The target is a lysozyme from Lachnospiraceae, possibly a single domain of it: MIDVRRAVIKLDGFAEDDAEDIRRCLMTLYSVRVGEQPLDRDFGIDNSFLDRPVNIAKNLFALEVIEKTKKYEKRAEVDKVEYEFQKTGQMIPIIYLKKRGDEA

The starting antibody Fv, with heavy and light chains each numbered sequentially: VH: EVQLVQSGAEVKKPGESLKISCKGSGYTFTDYDISWVRQMPGKGLEWMGFIYPKLIVINYAPSFQGQVTISADKSISTAYLQWSSLKASDTAMYYCAREIDDDDAGSLDSWGQGTLVTVSS VL: DIQMTQSPSSLSASVGDRVTITCRASQSIRNYLAWYQQKPGKAPKLLIYAASSLQSGVPSRFSGSGSGTDFTLTISSLQPEDFATYYCQQNGILPMTFGQGTKVEIK

Predicted starting complex, target first:
């Protein structure tokens, strides 16, 4: 179904130094399961949505990604989330992020 | 009285771009997925993909991934389907449709009137 | 992808007849199945969702049954306005897929 561990991060409009740092932070944030960080149990992604039907799970994962990015990476905001089919029949999230702005 | 109103019929040549629209009214546009469905002349229905406008969550059917772009503008309650380079095989009727608000069903309870796209030399 | 196979591809029936259309999924989709009616030149109209739930405004002569892989749409007493093509659609597994359609002609 949705393979959250293989999510792809795409950054747009960042300077190269910032992009590398932001990507590293987001890779850690999206790879950690909520409750696994002893000093911050809210850090990471709550994967409980994977029990839901896929039509619902896709939107719940996107919401979790958006909320956690807003909380833990102040320089970026999620622009959109796409899902790409693999030959195995699984879907990989493609997370597009842009600079956080006053209006965006 | 949910309504989905689509843009008008299009006659195009191969290689041209096109963006067709679907405007929702009578409900909270951002709360529902919008699907696009293709019907080739004399053929059945094909699901192309959907968008959840609130969060901009998009999923394409495999045969349409990379072939079209689905997008939305929340400020005007409008979803879009676009091609960068049309082919004659894109000649079809295109519907937008809203998913029912039952979390356990992805059924399409309201449909636009359709946009006929004709691509010919 | 889940293939949806409808039977029959077409049928002819008289007003008042009981009509049954079947839909088979290539793997279990539980009850995530919808039925649509489409008349020539018109958009499809949702009849049944969740295999057996009747959509608001749809006449009670339409009913749906089944779960897993085998599903049935029944029209208990065919009316002249029921002349149309009928499609099943699975929405339990992405990509969502439609059956090939069943054309109902009235004698």
């Amino acid at each position: 179904m949705i393979d959250v561990r293989r999510a792809v991060i795409k950054l747009d409009g960042f300077a190269e130094d910032d992009a590398e740092d932001i990507r590293r932070c987001l890779m850690t944030l999206y790879s950690v399961r909520v409750g696994e960080q002893p000093l911050d149990r809210d850090f990471g992604i709550d994967n409980s949505f994977l029990d839901r039907p896929v039509n619902i799970a896709k939107n719940l994962f996107a919401l979790e990604v958006i909320e956690k990015t807003k909380k833990y990476e102040k320089r970026a905001e999620v622009d959109k989330v796409e899902y790409e089919f693999q030959k195995t029949g699984q879907m990989i999230p493609i997370i597009y992020l842009k600079k956080r702005g006053d209006e965006a | 009285e949910v309504q989905l109103v689509q843009s008008g019929a299009e006659v195009k040549k191969p290689g041209e771009s096109l963006k067709i629209s679907c405007k929702g009214s009578g409900y909270t546009f951002t709360d529902y997925d919008i699907s696009w469905v293709r019907q080739m002349p004399g053929k059945g229905l094909e699901w192309m993909g959907f968008i959840y406008p609130k969060l901009i969550v998009i999923n394409y059917a495999p045969s349409f991934q990379g072939q079209v772009t689905i997008s939305a503008d929340k400020s005007i309650s409008t979803a879009y389907l676009q091609w960068s380079s049309l082919k004659a095989s894109d000649t079809a009727m295109y519907y937008c449709a809203r998913e029912i608000d039952d979390d356990d069903a992805g059924s399409l309870d309201s449909w636009g009137q359709g946009t006929l796209v004709t691509v010919s030399s | 992808d889940i293939q949806m196979t409808q039977s029959p591809s077409s049928l002819s029936a008289s007003v008042g007849d009981r009509v049954t259309i079947t839909c088979r999924a290539s793997q279990s989709i539980r009850n995530y199945l919808a039925w649509y009616q489409q008349k020539p030149g018109k958009a499809p109209k949702l009849l049944i969702y969740a295999a057996s739930s009747l959509q608001s405004g749809v006449p009670s002569r339409f009913s749906g049954s089944g779960s897993g892989t085998d599903f049935t749409l029944t029209i208990s007493s065919l009316q002249p306005e029921d002349f149309a093509t009928y499609y099943c659609q699975q929405n339990g597994i992405l990509p969502m897929t439609f059956g090939q359609g069943t054309k109902v002609e009235i004698k």

All structures and outcomes here are computed predictions, and binding has not been measured.

## Candidate 1

Serine in place of heavy Asp33 is predicted to impair binding severely. In the reference, for now the starting design, this CDR-H1 aspartate forms a salt bridge with target Lys58 and a hydrogen bond to target Asn59. The variant cannot be placed reliably, probably because short, neutral serine cannot pair with the lysine's charge.

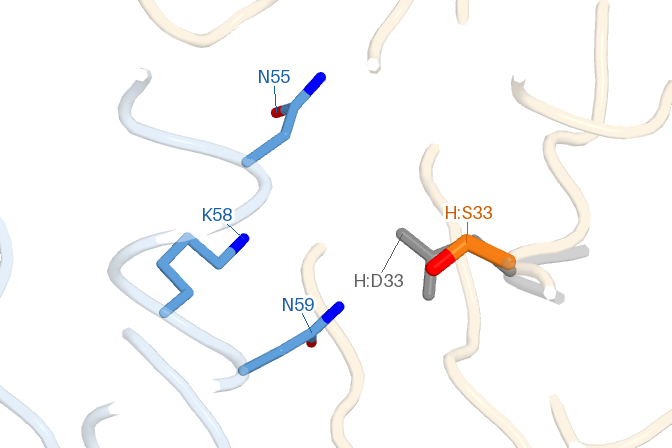
Serine in place of heavy Asp33 near target Lys58 and Asn59, with the old side chain gray, the new one orange and target residues blue. Each close-up shows one of several predicted models, with close polar atoms joined by dashes; the text counts only contacts that most of the models share.

## Candidate 2

With asparagine in place of heavy Asp33 and alanine in place of heavy Tyr52, predicted affinity is far lower and the binding mode uncertain. Asparagine keeps the aspartate's shape without its charge, while alanine removes the ring that rests against target Asn59. Either loss could be responsible.

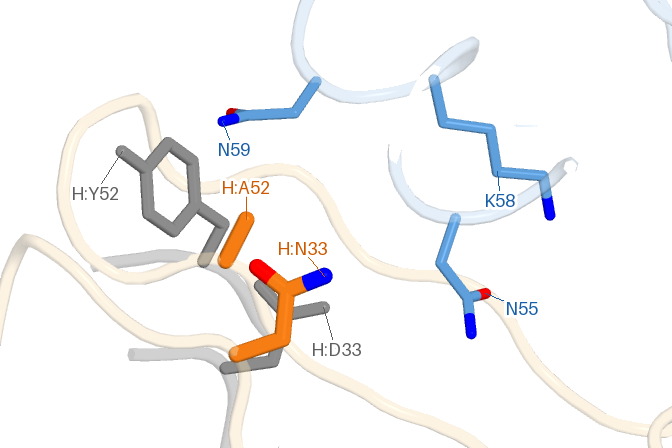
Asparagine at heavy 33 and alanine at heavy 52, near target Lys58 and Asn59.

## Candidate 3

Arginine in place of light Tyr32 underperforms badly in silico. The CDR-L1 tyrosine lies against target Pro53, and aromatic rings make good partners for proline. No dependable arrangement emerges with arginine, which suggests that a flexible, charged chain is a poor substitute.

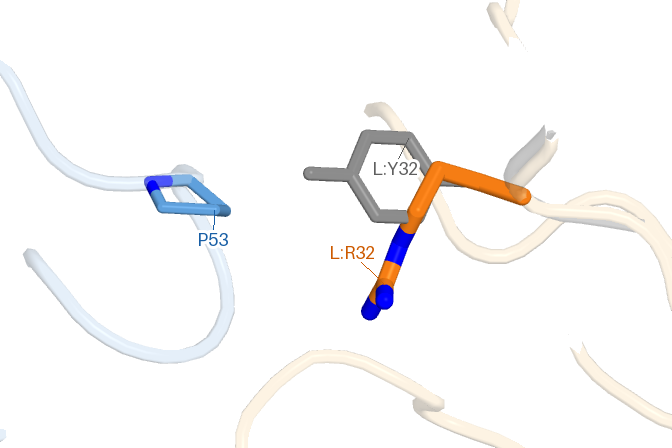
Arginine at light 32 beside target Pro53, overlaid on the reference pose.

## Candidate 4

Threonine in place of heavy Ile58 gives much lower predicted affinity. This CDR-H2 isoleucine pairs its backbone with target Val81 and Tyr83, on a strand, and leans against target Glu82. Threonine could offer the same backbone bonds, yet its complex is unresolved, so the larger nonpolar side chain may help support the pairing.

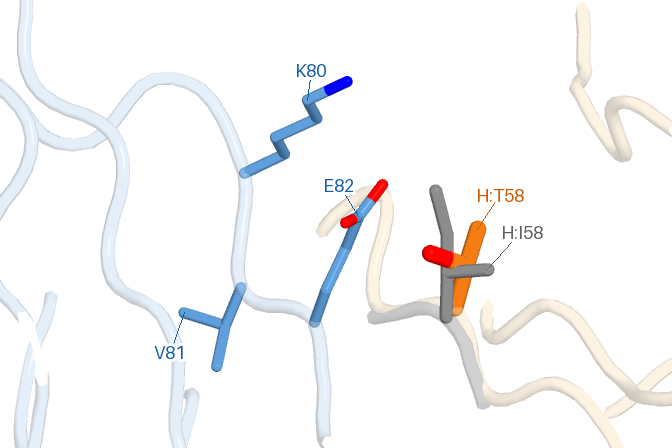
Threonine at heavy 58 beside target Lys80, Val81 and Glu82.

## Candidate 5

Histidine in place of heavy Tyr52, together with arginine in place of heavy Ile58, is predicted to impair binding greatly. One edit shrinks the ring against target Asn59, and the other puts a long, charged chain at the strand pairing. Any salt bridge to target Glu82 remains speculative, since the model settles on no clear complex.

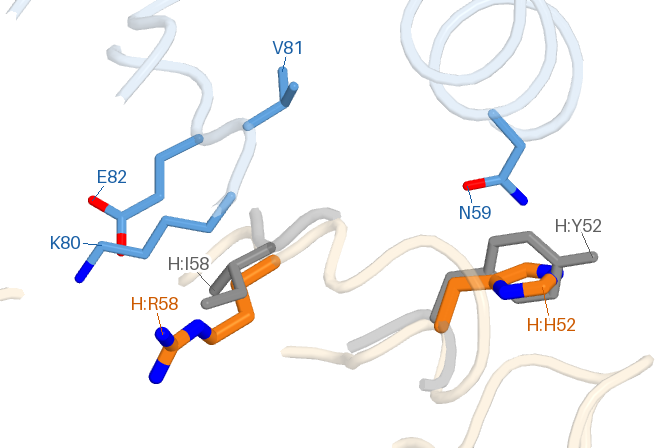
Histidine at heavy 52 and arginine at heavy 58, with target Asn59, Val81 and Glu82.

## Candidate 6

For tyrosine in place of heavy Asp103, predicted affinity is far lower. The CDR-H3 aspartate makes a salt bridge with target Arg52 and touches target Ile56. The variant's placement is unreliable, plausibly because a bulky, neutral ring replaces the arginine's charge partner.

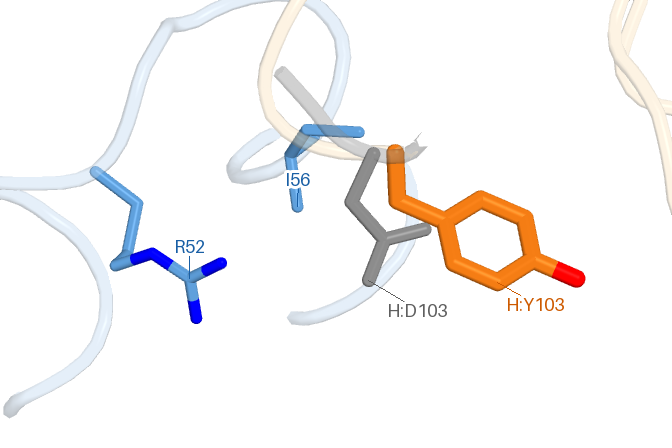
Tyrosine at heavy 103 near target Arg52 and Ile56.

## Candidate 7

This candidate has tyrosine in place of heavy Asp33 and isoleucine in place of light Leu94, and it underperforms heavily in silico. The charge facing target Lys58 is removed, and the branching changes in a CDR-L3 side chain nestled among target Val54, Phe85 and Met91. No trustworthy complex results. Losing the aspartate could suffice, so the isoleucine's effect is unknown.

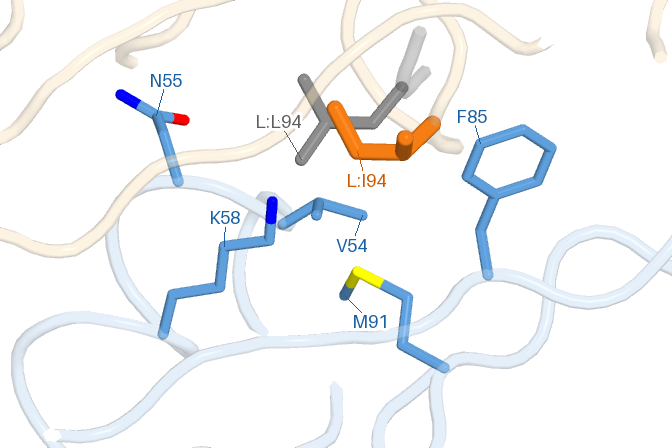
Isoleucine at light 94 among target Val54, Phe85 and Met91.

## Candidate 8

Phenylalanine in place of heavy Leu108 leaves predicted affinity essentially unchanged. Neither side chain makes lasting contact with the target from this CDR-H3 position, so the ring seems to add nothing. The reference keeps its leucine.

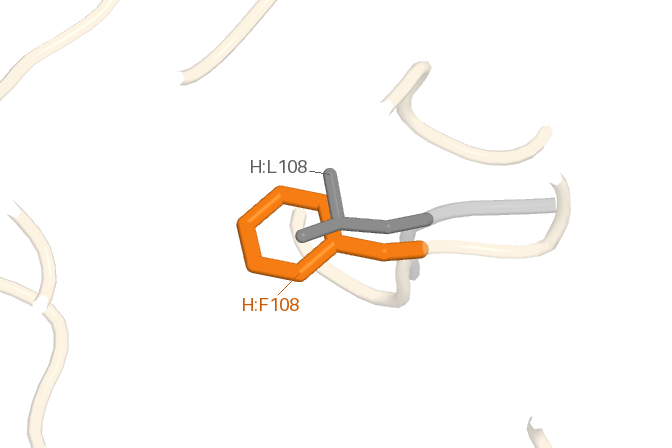
Phenylalanine at heavy 108, with no target residue close enough to draw.

## Candidate 9

Leucine in place of heavy Asp33 and leucine in place of light Ile93 are together predicted to impair binding sharply. The first cannot form the polar bonds to target Lys58 and Asn59, and the second reshapes a side chain touching target Met1. With the docking uncertain, earlier results make the missing aspartate the likelier cause.

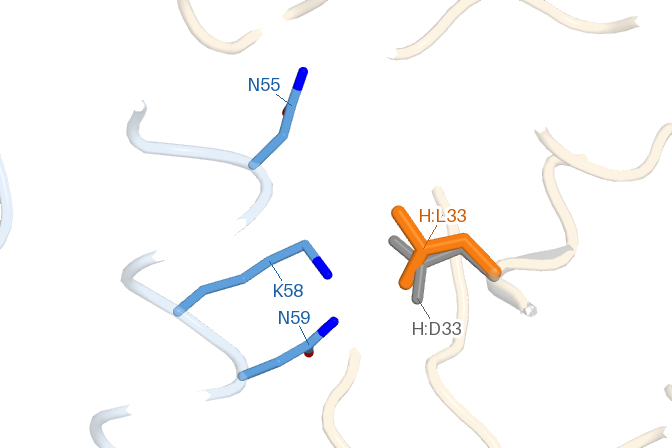
Leucine at heavy 33 near target Lys58 and Asn59, overlaid on the reference pose.

## Candidate 10

Aspartate in place of light Ile93 outperforms the reference in silico by a wide margin. The isoleucine touches target Met1, whereas the aspartate sits against target Val54. No new salt bridge or hydrogen bond appears, and the shift alone does not explain so large a gain. This candidate becomes the reference.

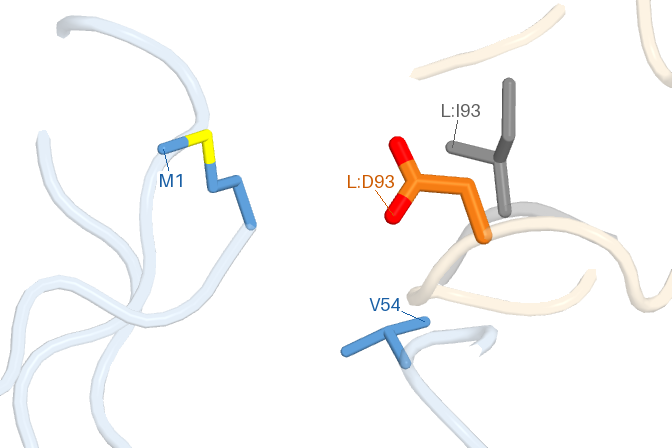
Aspartate at light 93 with target Met1 and Val54.

## Candidate 11

Predicted affinity is much lower with glycine in place of both heavy Asp33 and heavy Val57. These edits strip away the side chains that meet target Lys58, Asn59 and Tyr83, and no convincing complex is found. Glycine may also loosen the CDR-H2 strand, though its share cannot be separated from the lost charge.

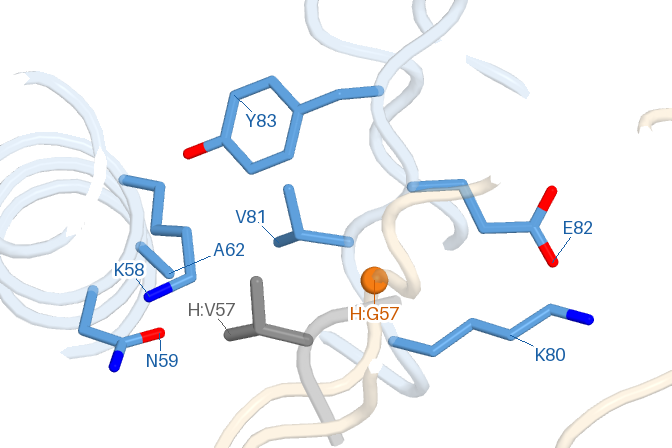
Glycine at heavy 57 near target Lys58, Ala62 and Tyr83, overlaid on the reference pose.

## Candidate 12

Isoleucine in place of heavy Leu55, with phenylalanine in place of light Tyr32, underperforms in silico. Heavy 55 still meets Ala62, Leu63 and Ile66 on the target's helix, and the light-chain ring still covers target Pro53. The contacts show no cause, although altered branching or the missing hydroxyl could matter.

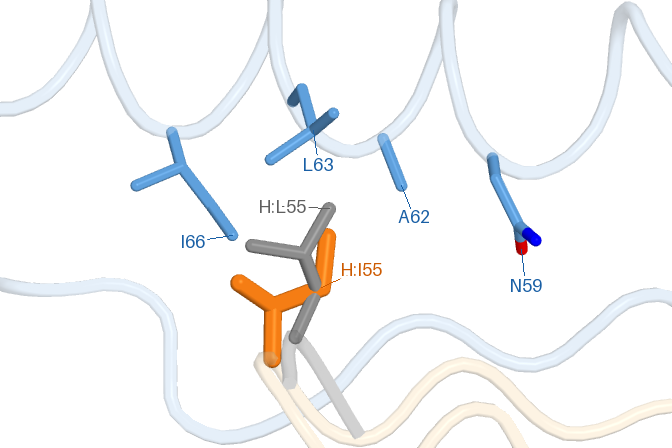
Isoleucine at heavy 55 against target Ala62, Leu63 and Ile66.

## Candidate 13

With aspartate in place of heavy Asn59 and tyrosine in place of heavy Glu99, predicted affinity is far lower. The asparagine hydrogen-bonds to the backbone of target Tyr83 and lies against that residue and target Phe85, while the glutamate only grazes target Asn55. The variant's position is indeterminate. A charge beside aromatic rings, the loss of an amide donor or crowding by tyrosine could each contribute.

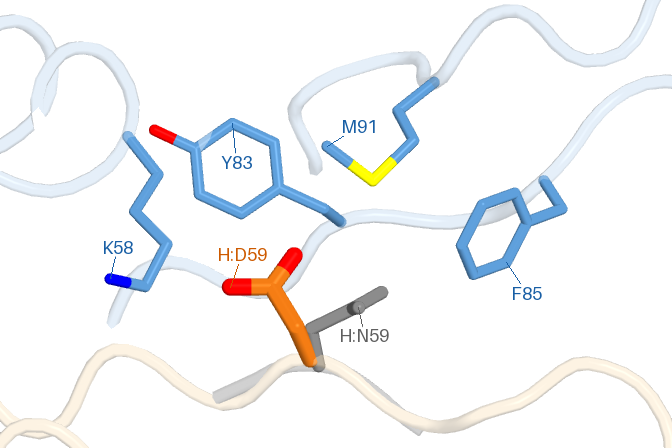
Aspartate at heavy 59 near target Tyr83 and Phe85, overlaid on the reference pose.

## Candidate 14

Valine in place of heavy Ile58 is predicted to impair binding substantially. The backbone bonds to target Val81 and Tyr83 persist, so the contacts do not account for the drop. Taken with the threonine result, it suggests that isoleucine's full size matters, perhaps for bracing CDR-H2.

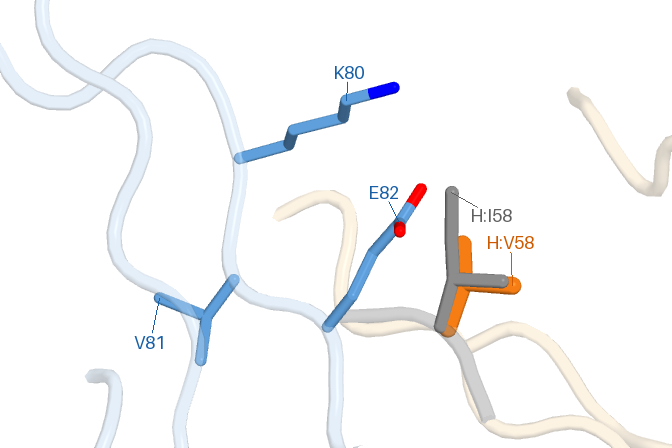
Valine at heavy 58 beside target Lys80, Val81 and Glu82.

## Candidate 15

Methionine in place of light Gly92 and lysine in place of light Pro95 give a candidate that underperforms markedly in silico. Light 92 still only brushes target Val54, and light 95 still meets target Phe85. However, heavy Asn59 loses its hydrogen bond and side-chain contact with target Tyr83. Replacing glycine and proline may reshape CDR-L3 enough to disturb the neighboring heavy chain.

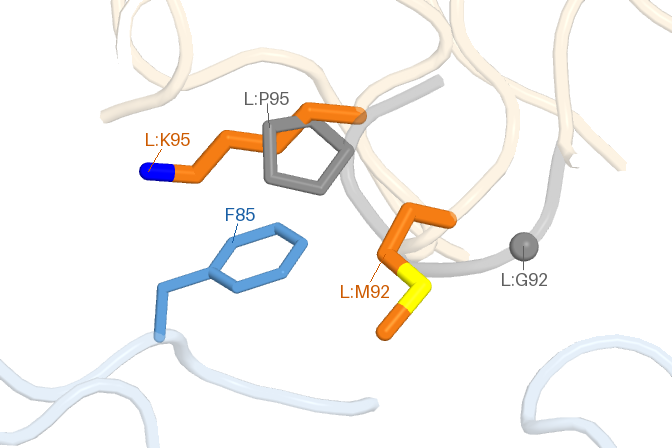
Methionine at light 92 and lysine at light 95, with target Phe85.

## Candidate 16

Threonine in place of both heavy Ile56 and light Asn91 is predicted to improve binding. Heavy 56 keeps its contact with target Lys80 and its backbone bond to target Val81, and light 91 keeps its backbone hydrogen bond to target Asn55. Light Gly92 gains backbone bonds with target Val54 and Asn55, suggesting a better seated CDR-L3. Neither edit can be credited alone, and both enter the reference.

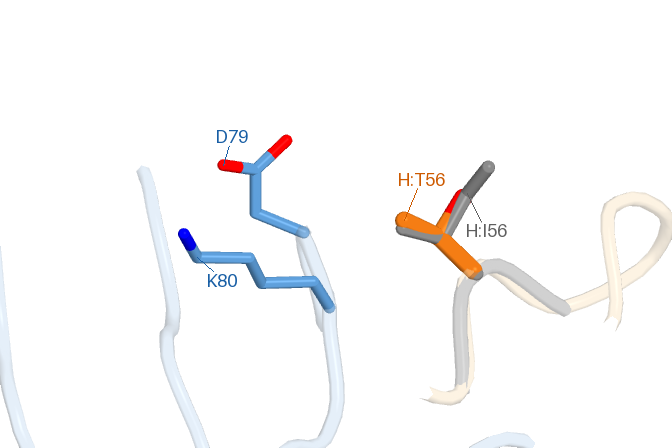
Threonine at heavy 56 beside target Asp79 and Lys80.

## Candidate 17

Predicted affinity is far lower with glutamine in place of heavy Thr56 and leucine in place of light Thr91. Glutamine retains the contacts with target Lys80 and Val81, but light 91 now merely skims target Asn55. Light Gly92 loses its backbone bonds to target Val54 and Asn55, and light Leu94 also leaves that asparagine. A new hydrogen bond from heavy Glu99 to target Asn55 apparently cannot compensate.

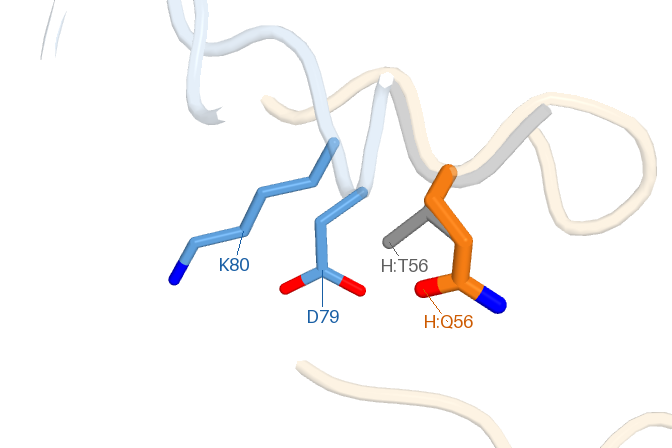
Glutamine at heavy 56 beside target Asp79 and Lys80.

## Candidate 18

Leucine in place of both heavy Gly106 and light Thr91 outperforms the reference in silico. Where glycine scarcely reaches target Asn55, heavy Leu106 fits against it and target Ile56, plausibly burying more surface. Light 91 keeps its backbone bond to target Asn55, and heavy Glu99 gains a hydrogen bond to the same residue. Heavy Asp104 now touches target Ile56, and light Leu94 reaches target Lys58.

Both edits are kept, with their separate contributions unknown. Since candidate 17 also carries light Leu91, that residue's effect seems to depend on its companions.

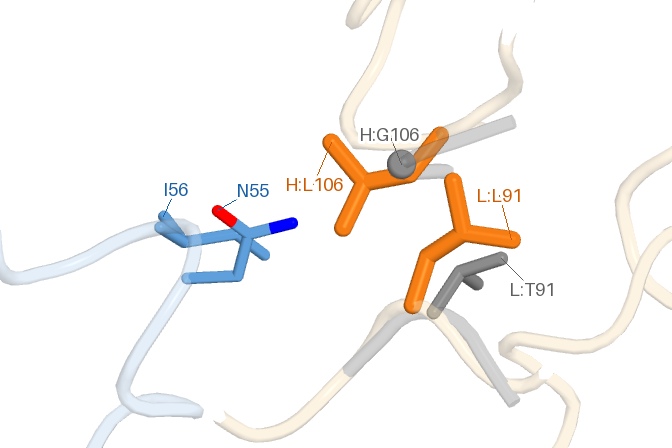
Leucines at heavy 106 and light 91, with target Asn55 and Ile56.

## What the predictions favor

Candidate 18 is the best design overall, with a confidently modelled interface and far higher predicted affinity than the start. It carries heavy Thr56 and Leu106 and light Leu91 and Asp93.

Its sequence is: VH: EVQLVQSGAEVKKPGESLKISCKGSGYTFTDYDISWVRQMPGKGLEWMGFIYPKLTVINYAPSFQGQVTISADKSISTAYLQWSSLKASDTAMYYCAREIDDDDALSLDSWGQGTLVTVSS VL: DIQMTQSPSSLSASVGDRVTITCRASQSIRNYLAWYQQKPGKAPKLLIYAASSLQSGVPSRFSGSGSGTDFTLTISSLQPEDFATYYCQQLGDLPMTFGQGTKVEIK

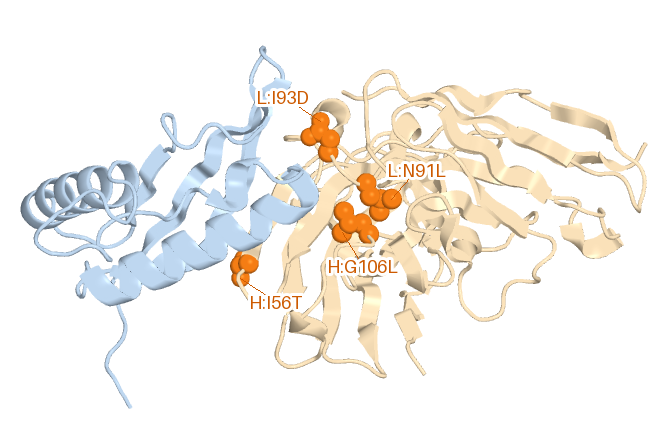
The final complex, with the target pale blue, the binder pale orange and side chains that differ from the start as orange spheres.

The predictions favor acidic partners for the target's positive charges. Heavy Asp33 serves target Lys58 and Asn59, and every candidate lacking it fares much worse. Acidic CDR-H3 serves target Arg52, through heavy Asp103 initially and heavy Asp104 in the final model.

Along the target's strand at Val81 and Tyr83, they favor backbone pairing with heavy Thr56 and Ile58, supported by heavy Asn59. Nonpolar surfaces cover the surrounding patches: heavy Leu55 on target Ala62, Leu63 and Ile66, heavy Leu106 on target Ile56, light Tyr32 on target Pro53, light Leu94 on target Val54 and Met91, and light Pro95 on target Phe85. CDR-L3 does best with aspartate at 93 and with its backbone bonded to target Val54 and Asn55.

The changes to avoid, in these predictions, are removing the acid at heavy 33, putting tyrosine at heavy 103 or arginine at light 32, shrinking heavy Ile58, and replacing light Gly92 and Pro95 together with long side chains.